# Mutating a nanobody against Pneumocystis BolA

The target was the BolA protein from Pneumocystis.

Target sequence: MTARITAKKIEQALKERLDAVEAIIQDVSNGCGTSFRCKIVSERFANLNILARHRLVNNALKNEIDSLHAFSQEDYTPEEWNKLKENNVPK

Starting nanobody, numbered sequentially along the chain: DVQLVESGGGLVQAGGSLRLSCAASGFTIIDYLMYWGRQAPGKGREWVSGISKYKGNTAYASSVKGRFTISRDNAKNTLYLQMNNLKPEDTALYYCARVDASIDSSSPYLYWGQGTQVTVSS

Folding the sequences together gives this model.
Amino acid sequence: MTARITAKKIEQALKERLDAVEAIIQDVSNGCGTSFRCKIVSERFANLNILARHRLVNNALKNEIDSLHAFSQEDYTPEEWNKLKENNVPK
Amino acid sequence: DVQLVESGGGLVQAGGSLRLSCAASGFTIIDYLMYWGRQAPGKGREWVSGISKYKGNTAYASSVKGRFTISRDNAKNTLYLQMNNLKPEDTALYYCARVDASIDSSSPYLYWGQGTQVTVSS
């Protein structure tokens, strides 16, 4: 596979391999596909500390991450994601 | 305008079942993370279940896992919550929500409906 790694490819992989319910991915290398920042929401993070969560993601994306210059992640469970801040935005 | 209208609530005896519906307008539900939440009297909002955009990965609060099932019908633009083996502690106002988030925001924003009351008697 010689194609550039894209945010969409990482999102799809997280949803397929980690059952993510949310995966927000930003290419922070100006579209070069070499550096990404992400927020990931998955039940698979339940009862894992931050180091274990990072390991889980890195293992799931090993082939993608091994080719990257930088990869930063914020890993939440759905319950954690729901509790961060909730706003009702009236029409 | 974004609008969510919940229905299907009611009074049911413990052990019973209900199916909640959430009709969405002003947006297409497959494009968003969608939640069910609930609020019991005098308590804060509790997340119940979510279904991811597109792929439809599901997640459940531990208190309802195995008893509740979230689903959607994209042709009807409608979200569902099938609730089985209901318990008195499931009594709450149930609402659905569209979840908006971006890489730059510190937290998600939720757009939710007015809710439908579920009351489980012993």

Every structure described here, like every gain, loss or neutral effect, is a computational estimate rather than a measurement.

## Trial 1: A59K

The CDR2 mutation A59K was inferior to the starting design by the score. The binder's Ala59 had rested against target Glu43 and Pro78. Lysine might in principle pair with the glutamate, but the variant could not be placed reliably on the target, perhaps because the site had too little room. The starting sequence remained the working design.

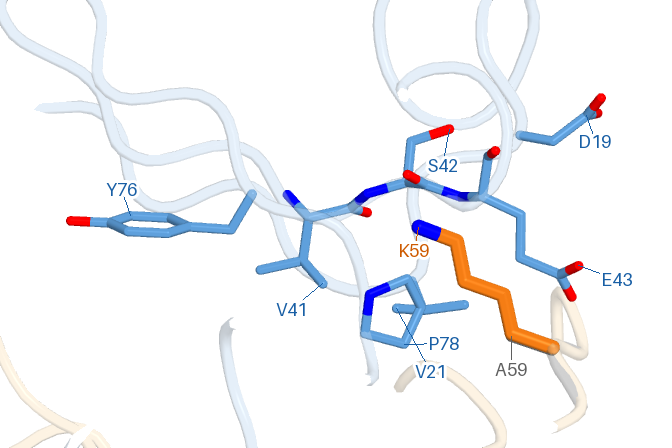
A59K overlaid on the earlier pose near target Glu43 and Pro78, with the old side chain gray, the new one orange and target residues blue. Each close-up shows one of several predicted models, with close polar atoms joined by dashes; the text counts only contacts that most of the models share.

## Trial 2: I103E

In CDR3, I103E was predicted to diminish binding. The binder's Ile103 had packed against the target's strand residues Ile24, Gln26, Arg37, Cys38 and Lys39, while its backbone hydrogen-bonded to Arg37 and Lys39. The variant had no dependable pose. Despite the positive charges nearby, this patch probably favored a nonpolar partner, since burying a carboxylate is costly.

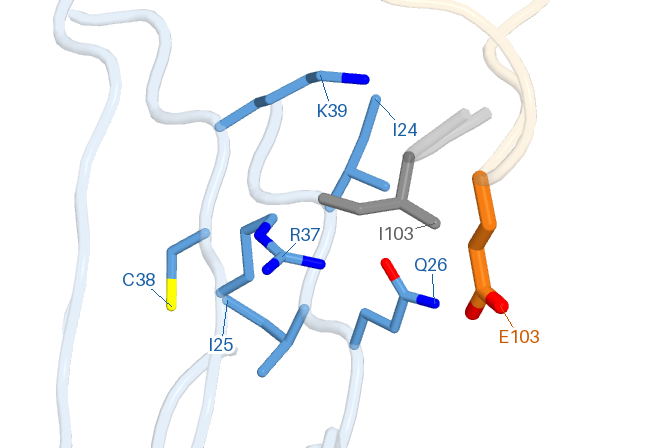
I103E beside target Ile24, Gln26, Arg37 and Lys39.

## Trial 3: I103W

The predicted effect of I103W was negative. Tryptophan kept the position hydrophobic, yet no convincing arrangement replaced the isoleucine's fit against the target's strands. Shape therefore seemed to matter too, as a broad, rigid indole cannot occupy the same space as a compact branched chain.

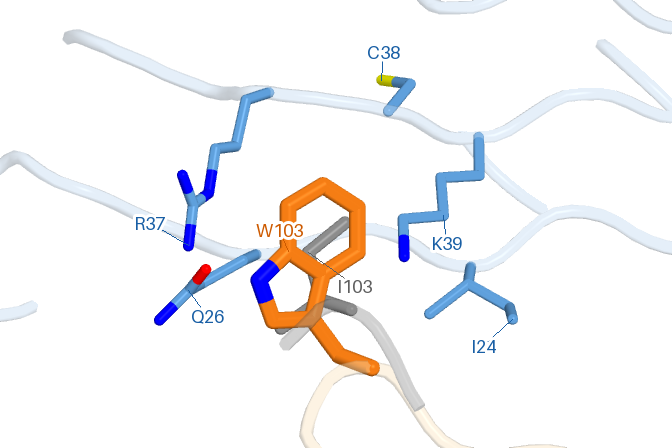
I103W with target Ile24, Gln26 and Arg37 through Lys39.

## Trial 4: V99Y

V99Y, also in CDR3, proved inferior by the score. The binder's Val99 had only grazed target Trp81, and the tyrosine variant's binding mode was uncertain. Light contact need not mean spare room, and the ring may have crowded the surrounding binder residues.

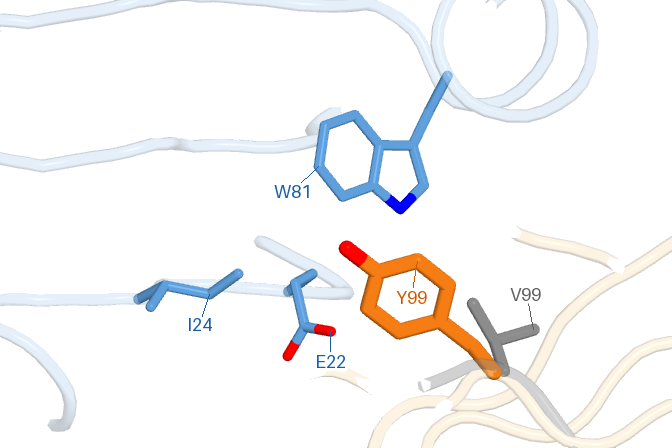
V99Y superimposed on the earlier pose, near target Glu22, Ile24 and Trp81.

## Trial 5: S102F

The CDR3 mutation S102F had a negative predicted effect. The binder's Ser102 had made marginal contact with target Ile24 and Lys39. With phenylalanine the complex was poorly defined, possibly because the bulky ring disturbed the loop that presented neighboring Ile103.

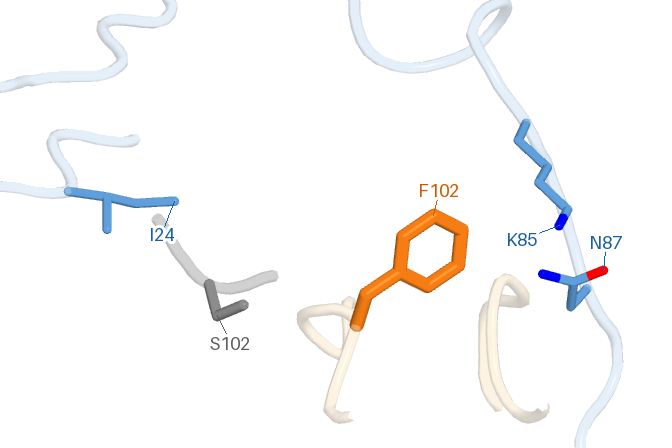
S102F laid onto the earlier pose, with target Ile24, Lys85 and Asn87.

## Trial 6: L33Y+S52L

Together, L33Y+S52L were predicted to diminish binding. Leu33 in CDR1 had packed against target Val21 and Glu22, and Ser52 in CDR2 against the same valine. Enlarging both may have overfilled the space around Val21, but the variant lacked a trustworthy pose, and neither mutation could be blamed individually.

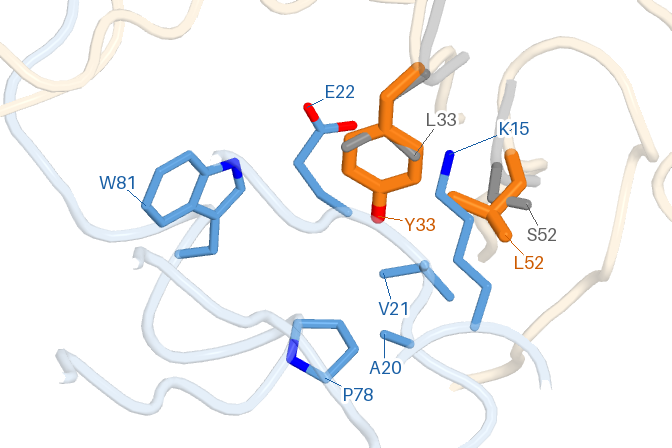
L33Y+S52L around target Ala20, Val21 and Glu22.

## Trial 7: N57W+I103Q

The pair N57W+I103Q was inferior by the score. Asn57 in CDR2 had hydrogen-bonded to the backbone of target Lys15 and Ala20 and lain against the loop residues Asp19 and Ala20. Tryptophan removed the asparagine's small amide, while glutamine made binder position 103 polar. Either change could have explained why no clear binding mode emerged.

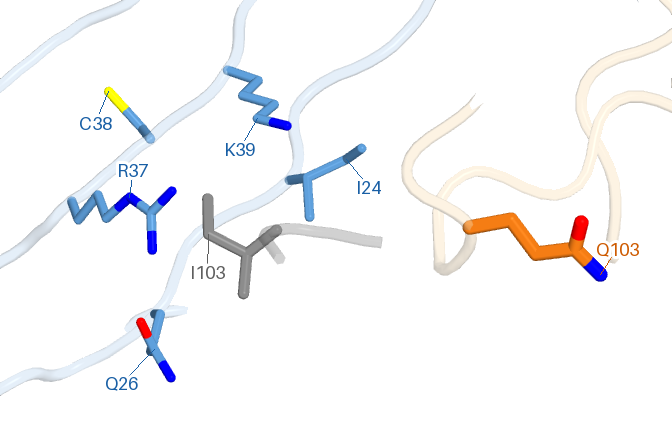
I103Q, one mutation of the pair, overlaid on the earlier pose beside target Ile24, Arg37 and Lys39.

## Trial 8: Y111P

For Y111P, at the end of CDR3, the predicted effect was negative. The binder's Tyr111 had scarcely reached target Val89, so lost contact hardly accounted for the variant's uncertain placement. Proline restricts the backbone and lacks an amide hydrogen, and it may have distorted the base of the loop.

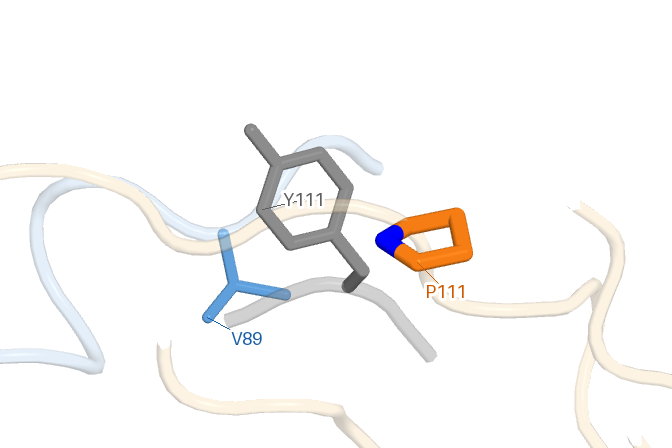
Y111P next to target Val89.

## Trial 9: Y35F

Y35F, in CDR1, was predicted to boost binding greatly. The binder's Tyr35 had packed against target Asn82, whereas Phe35 met both Trp81 and Asn82 on the same helix. The two side chains differ only by a hydroxyl group, which is expensive to bury without a hydrogen-bond partner. Removing it plausibly let the ring settle more closely against the helix. This variant became the working design.

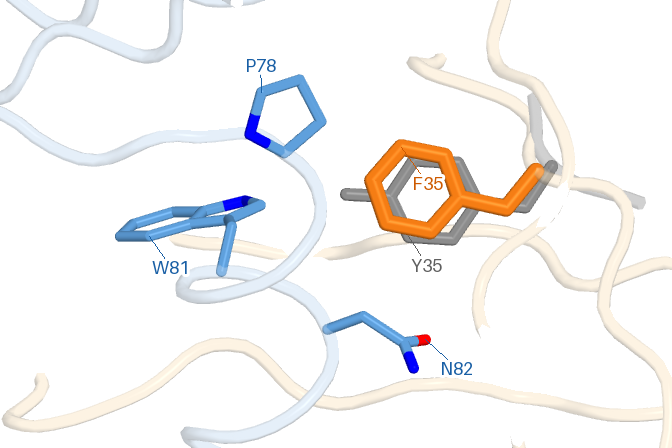
Y35F facing target Pro78, Trp81 and Asn82.

## Trial 10: L110A

By the score, the CDR3 mutation L110A was inferior to the new working design. The binder's Leu110 had only brushed target Asn82 and Asn88. In the variant, Ala110 and Phe35 both gained packing against target Lys85, and Ser107 gained a hydrogen bond to target Asn88. These added contacts did not explain the loss; the leucine may have helped support the loop itself.

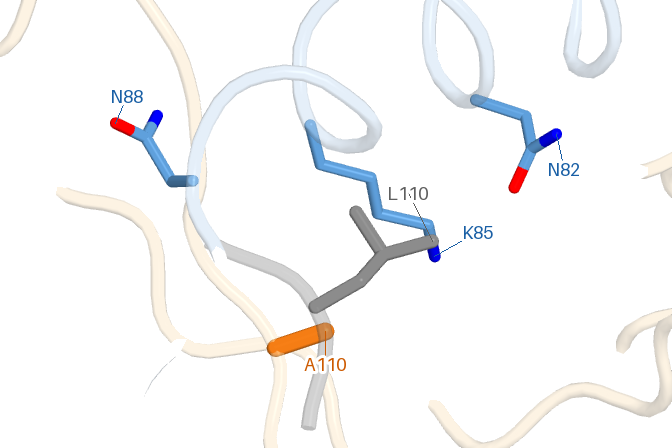
L110A near target Asn82, Lys85 and Asn88.

## Trial 11: S107Y

The predicted effect of S107Y, in CDR3, was positive. The binder's Ser107 had touched target Leu84 and hydrogen-bonded to its backbone. Tyr107 gave up that bond but packed against both Leu84 and Lys85, and framework Arg45 gained a hydrogen bond to the backbone of target Asn82. An aromatic ring can cover a leucine and the hydrocarbon stem of a lysine, and that wider contact likely helped outweigh the lost bond. S107Y joined Y35F in the working design.

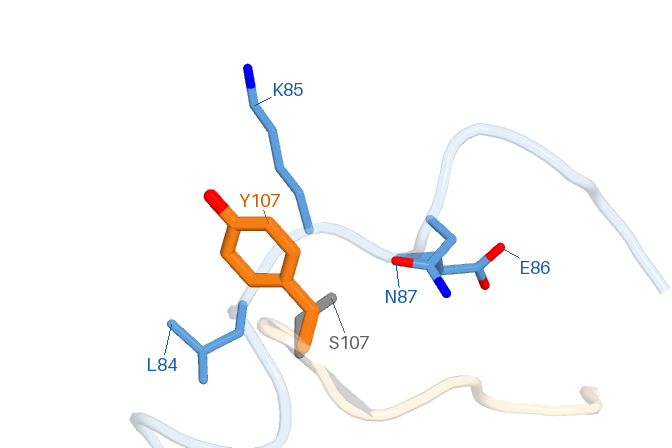
S107Y alongside target Leu84 through Asn87.

## Trial 12: L33H

L33H was far inferior by the score. In the working design, Leu33 of CDR1 made a nonpolar contact with target Val21, but the histidine variant could not be positioned with confidence. A polar, flat ring was presumably a poor substitute for leucine, a reading also consistent with the tyrosine in the double mutant of trial 6.

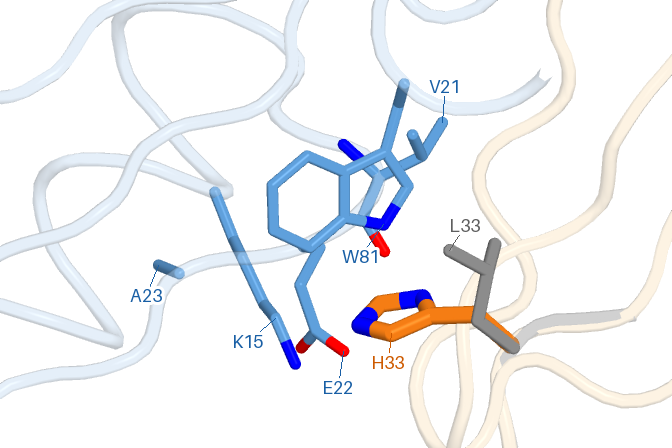
L33H superimposed on the earlier pose, near target Val21 and Glu22.

## Trial 13: I103L+P108Q

The CDR3 pair I103L+P108Q was predicted to diminish binding sharply. The binder's Ile103 had lain across the target's strands, and Pro108 against helical Trp81 and Leu84. Leucine moved the side chain's branch point, while glutamine replaced a rigid nonpolar ring with a flexible polar chain. No reliable pose resulted, and the two effects could not be separated.

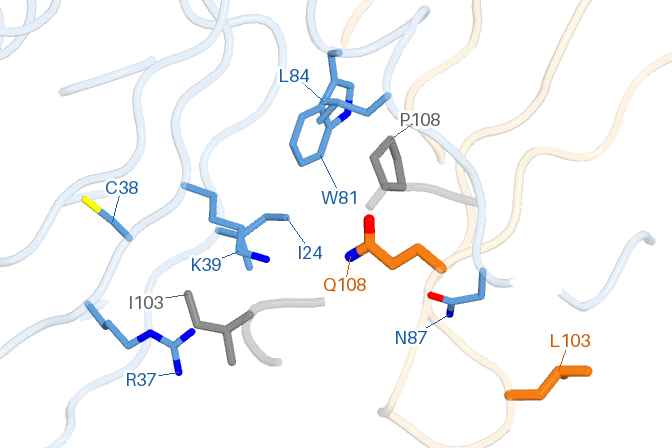
I103L+P108Q laid onto the earlier pose, with target Ile24, Lys39, Trp81 and Leu84.

## Trial 14: K55T+S105Q

K55T+S105Q was superior by the score. In CDR2, Lys55 had contacted target Lys15 and Glu16, while Thr55 touched only Lys15. In CDR3, Gln105 kept the serine's backbone hydrogen bond to target Lys39, although the binder's Ser102 lost its own backbone bond to that residue. Removing a positive charge beside Lys15 may have eased repulsion, but this trial alone could not assign the credit. Both mutations were carried forward.

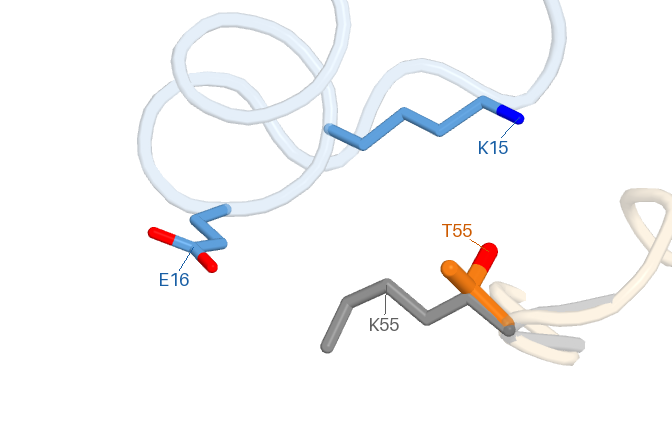
K55T, one mutation of the pair, beside target Lys15 and Glu16.

## Trial 15: I103Q

On its own, I103Q had a strongly negative predicted effect. The binder's Ile103 had retained its strand packing and its backbone bond to target Lys39, whereas glutamine left the binding mode unresolved. Because glutamine is neutral, charge was probably not the whole problem in trial 2. This mutation might also have sufficed for the loss in trial 7, leaving the effect of N57W unknown.

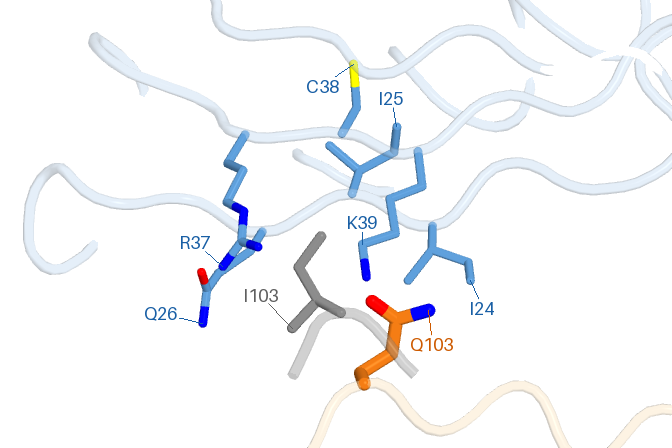
I103Q overlaid on the earlier pose, with target Ile24 through Gln26 and Arg37 through Lys39.

## Trial 16: V99A

V99A was predicted to diminish binding substantially. The valine's slight contact with target Trp81 disappeared, and alanine made no consistent contact in its place. Elsewhere, binder Pro108 lost its packing against target Leu84, and binder Arg45 its backbone hydrogen bond to target Lys83. Since both larger and smaller residues fared worse, valine probably provided the volume needed to hold CDR3 in shape.

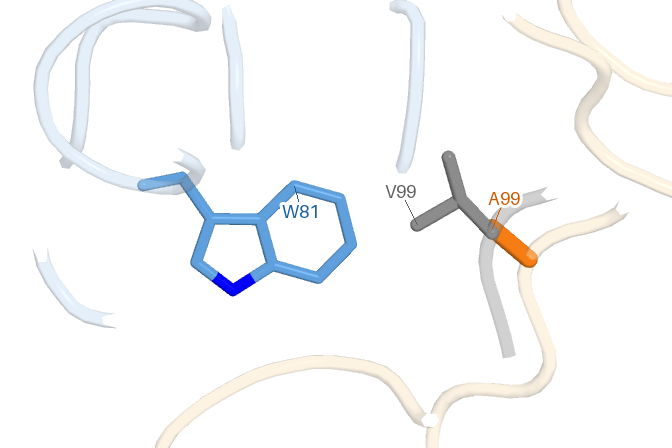
V99A near target Trp81.

## Trial 17: L110Y

By the score, L110Y was markedly inferior. The binder's Leu110 had lightly touched target Asn82. Tyr110 formed a hydrogen bond to the backbone of target Trp81, while the backbone bond from binder Arg45 to target Lys83 was lost. That exchange hardly explained so large a drop. Taken with L110A, it suggested that leucine's fit within the loop mattered more than direct contact with the target.

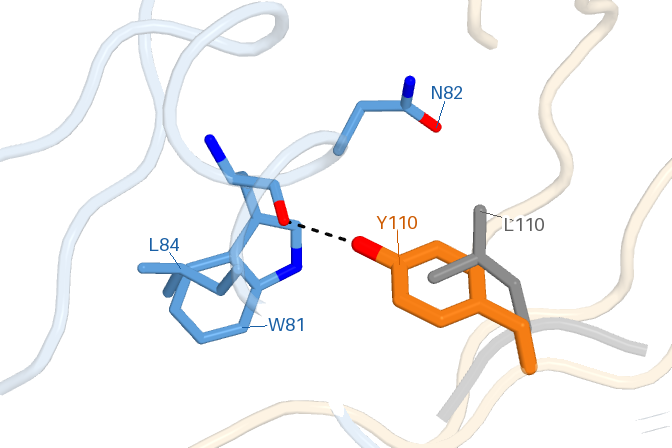
L110Y with target Trp81, Asn82 and Leu84.

## Trial 18: Q105S

The predicted effect of the reversion Q105S was essentially neutral. Both binder residues hydrogen-bonded to target Lys39 through their backbone, an interaction that required neither side chain. The gain in trial 14 therefore most likely came from K55T. The working design kept Gln105.

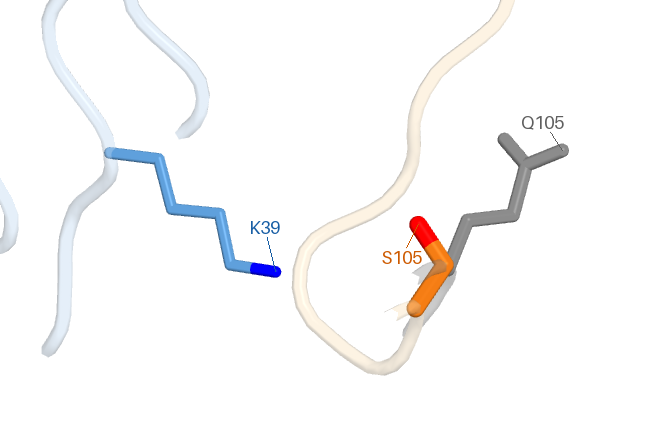
Q105S beside target Lys39.

## The final design and the target's preferences

The best design carried Y35F+K55T+S105Q+S107Y. It was far superior to the start by the score, and its interface was predicted with confidence.

Final sequence: DVQLVESGGGLVQAGGSLRLSCAASGFTIIDYLMFWGRQAPGKGREWVSGISKYTGNTAYASSVKGRFTISRDNAKNTLYLQMNNLKPEDTALYYCARVDASIDQSYPYLYWGQGTQVTVSS

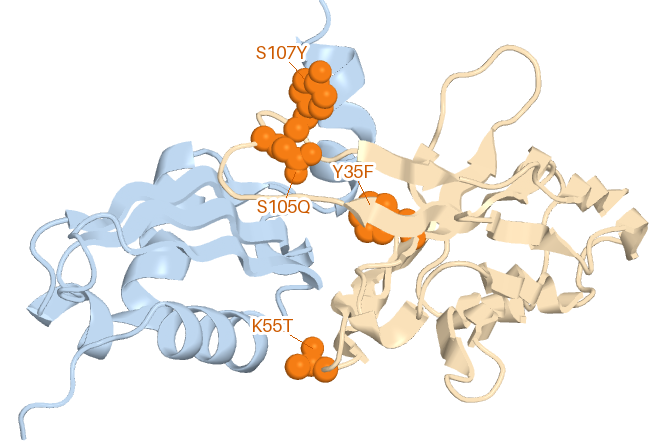
The final complex, with the target pale blue, the binder pale orange and side chains that differ from the start as orange spheres.

On the target's strands, the predictions favored branched nonpolar side chains. Binder Ile103 covered the patch around target Ile24 and Lys39 and outperformed charged, polar and bulky aromatic replacements, while Leu33 and the small Ser52 met target Val21. Binder position 105 bonded through its backbone and accepted serine or glutamine.

Along the target helix containing Trp81, the predictions favored rings: phenylalanine over tyrosine at binder position 35, and tyrosine over serine at 107. Binder Trp47, Ala101 and Pro108 completed this packing, though none was tested alone.

Near target Lys15, a short neutral threonine appeared preferable to lysine at binder position 55, and beside target Glu43, alanine was preferred to lysine at 59. The model also retained hydrogen bonds from binder Asn57 to the target backbone, and salt bridges from framework Arg45 and Lys65 to target Glu86 and Glu43, respectively.

Finally, the predictions favored keeping binder Val99, Ser102, Leu110 and Tyr111. Although they had little contact with the target, every replacement tried was inferior, which argued against resizing these likely supports of CDR3 merely to add contacts.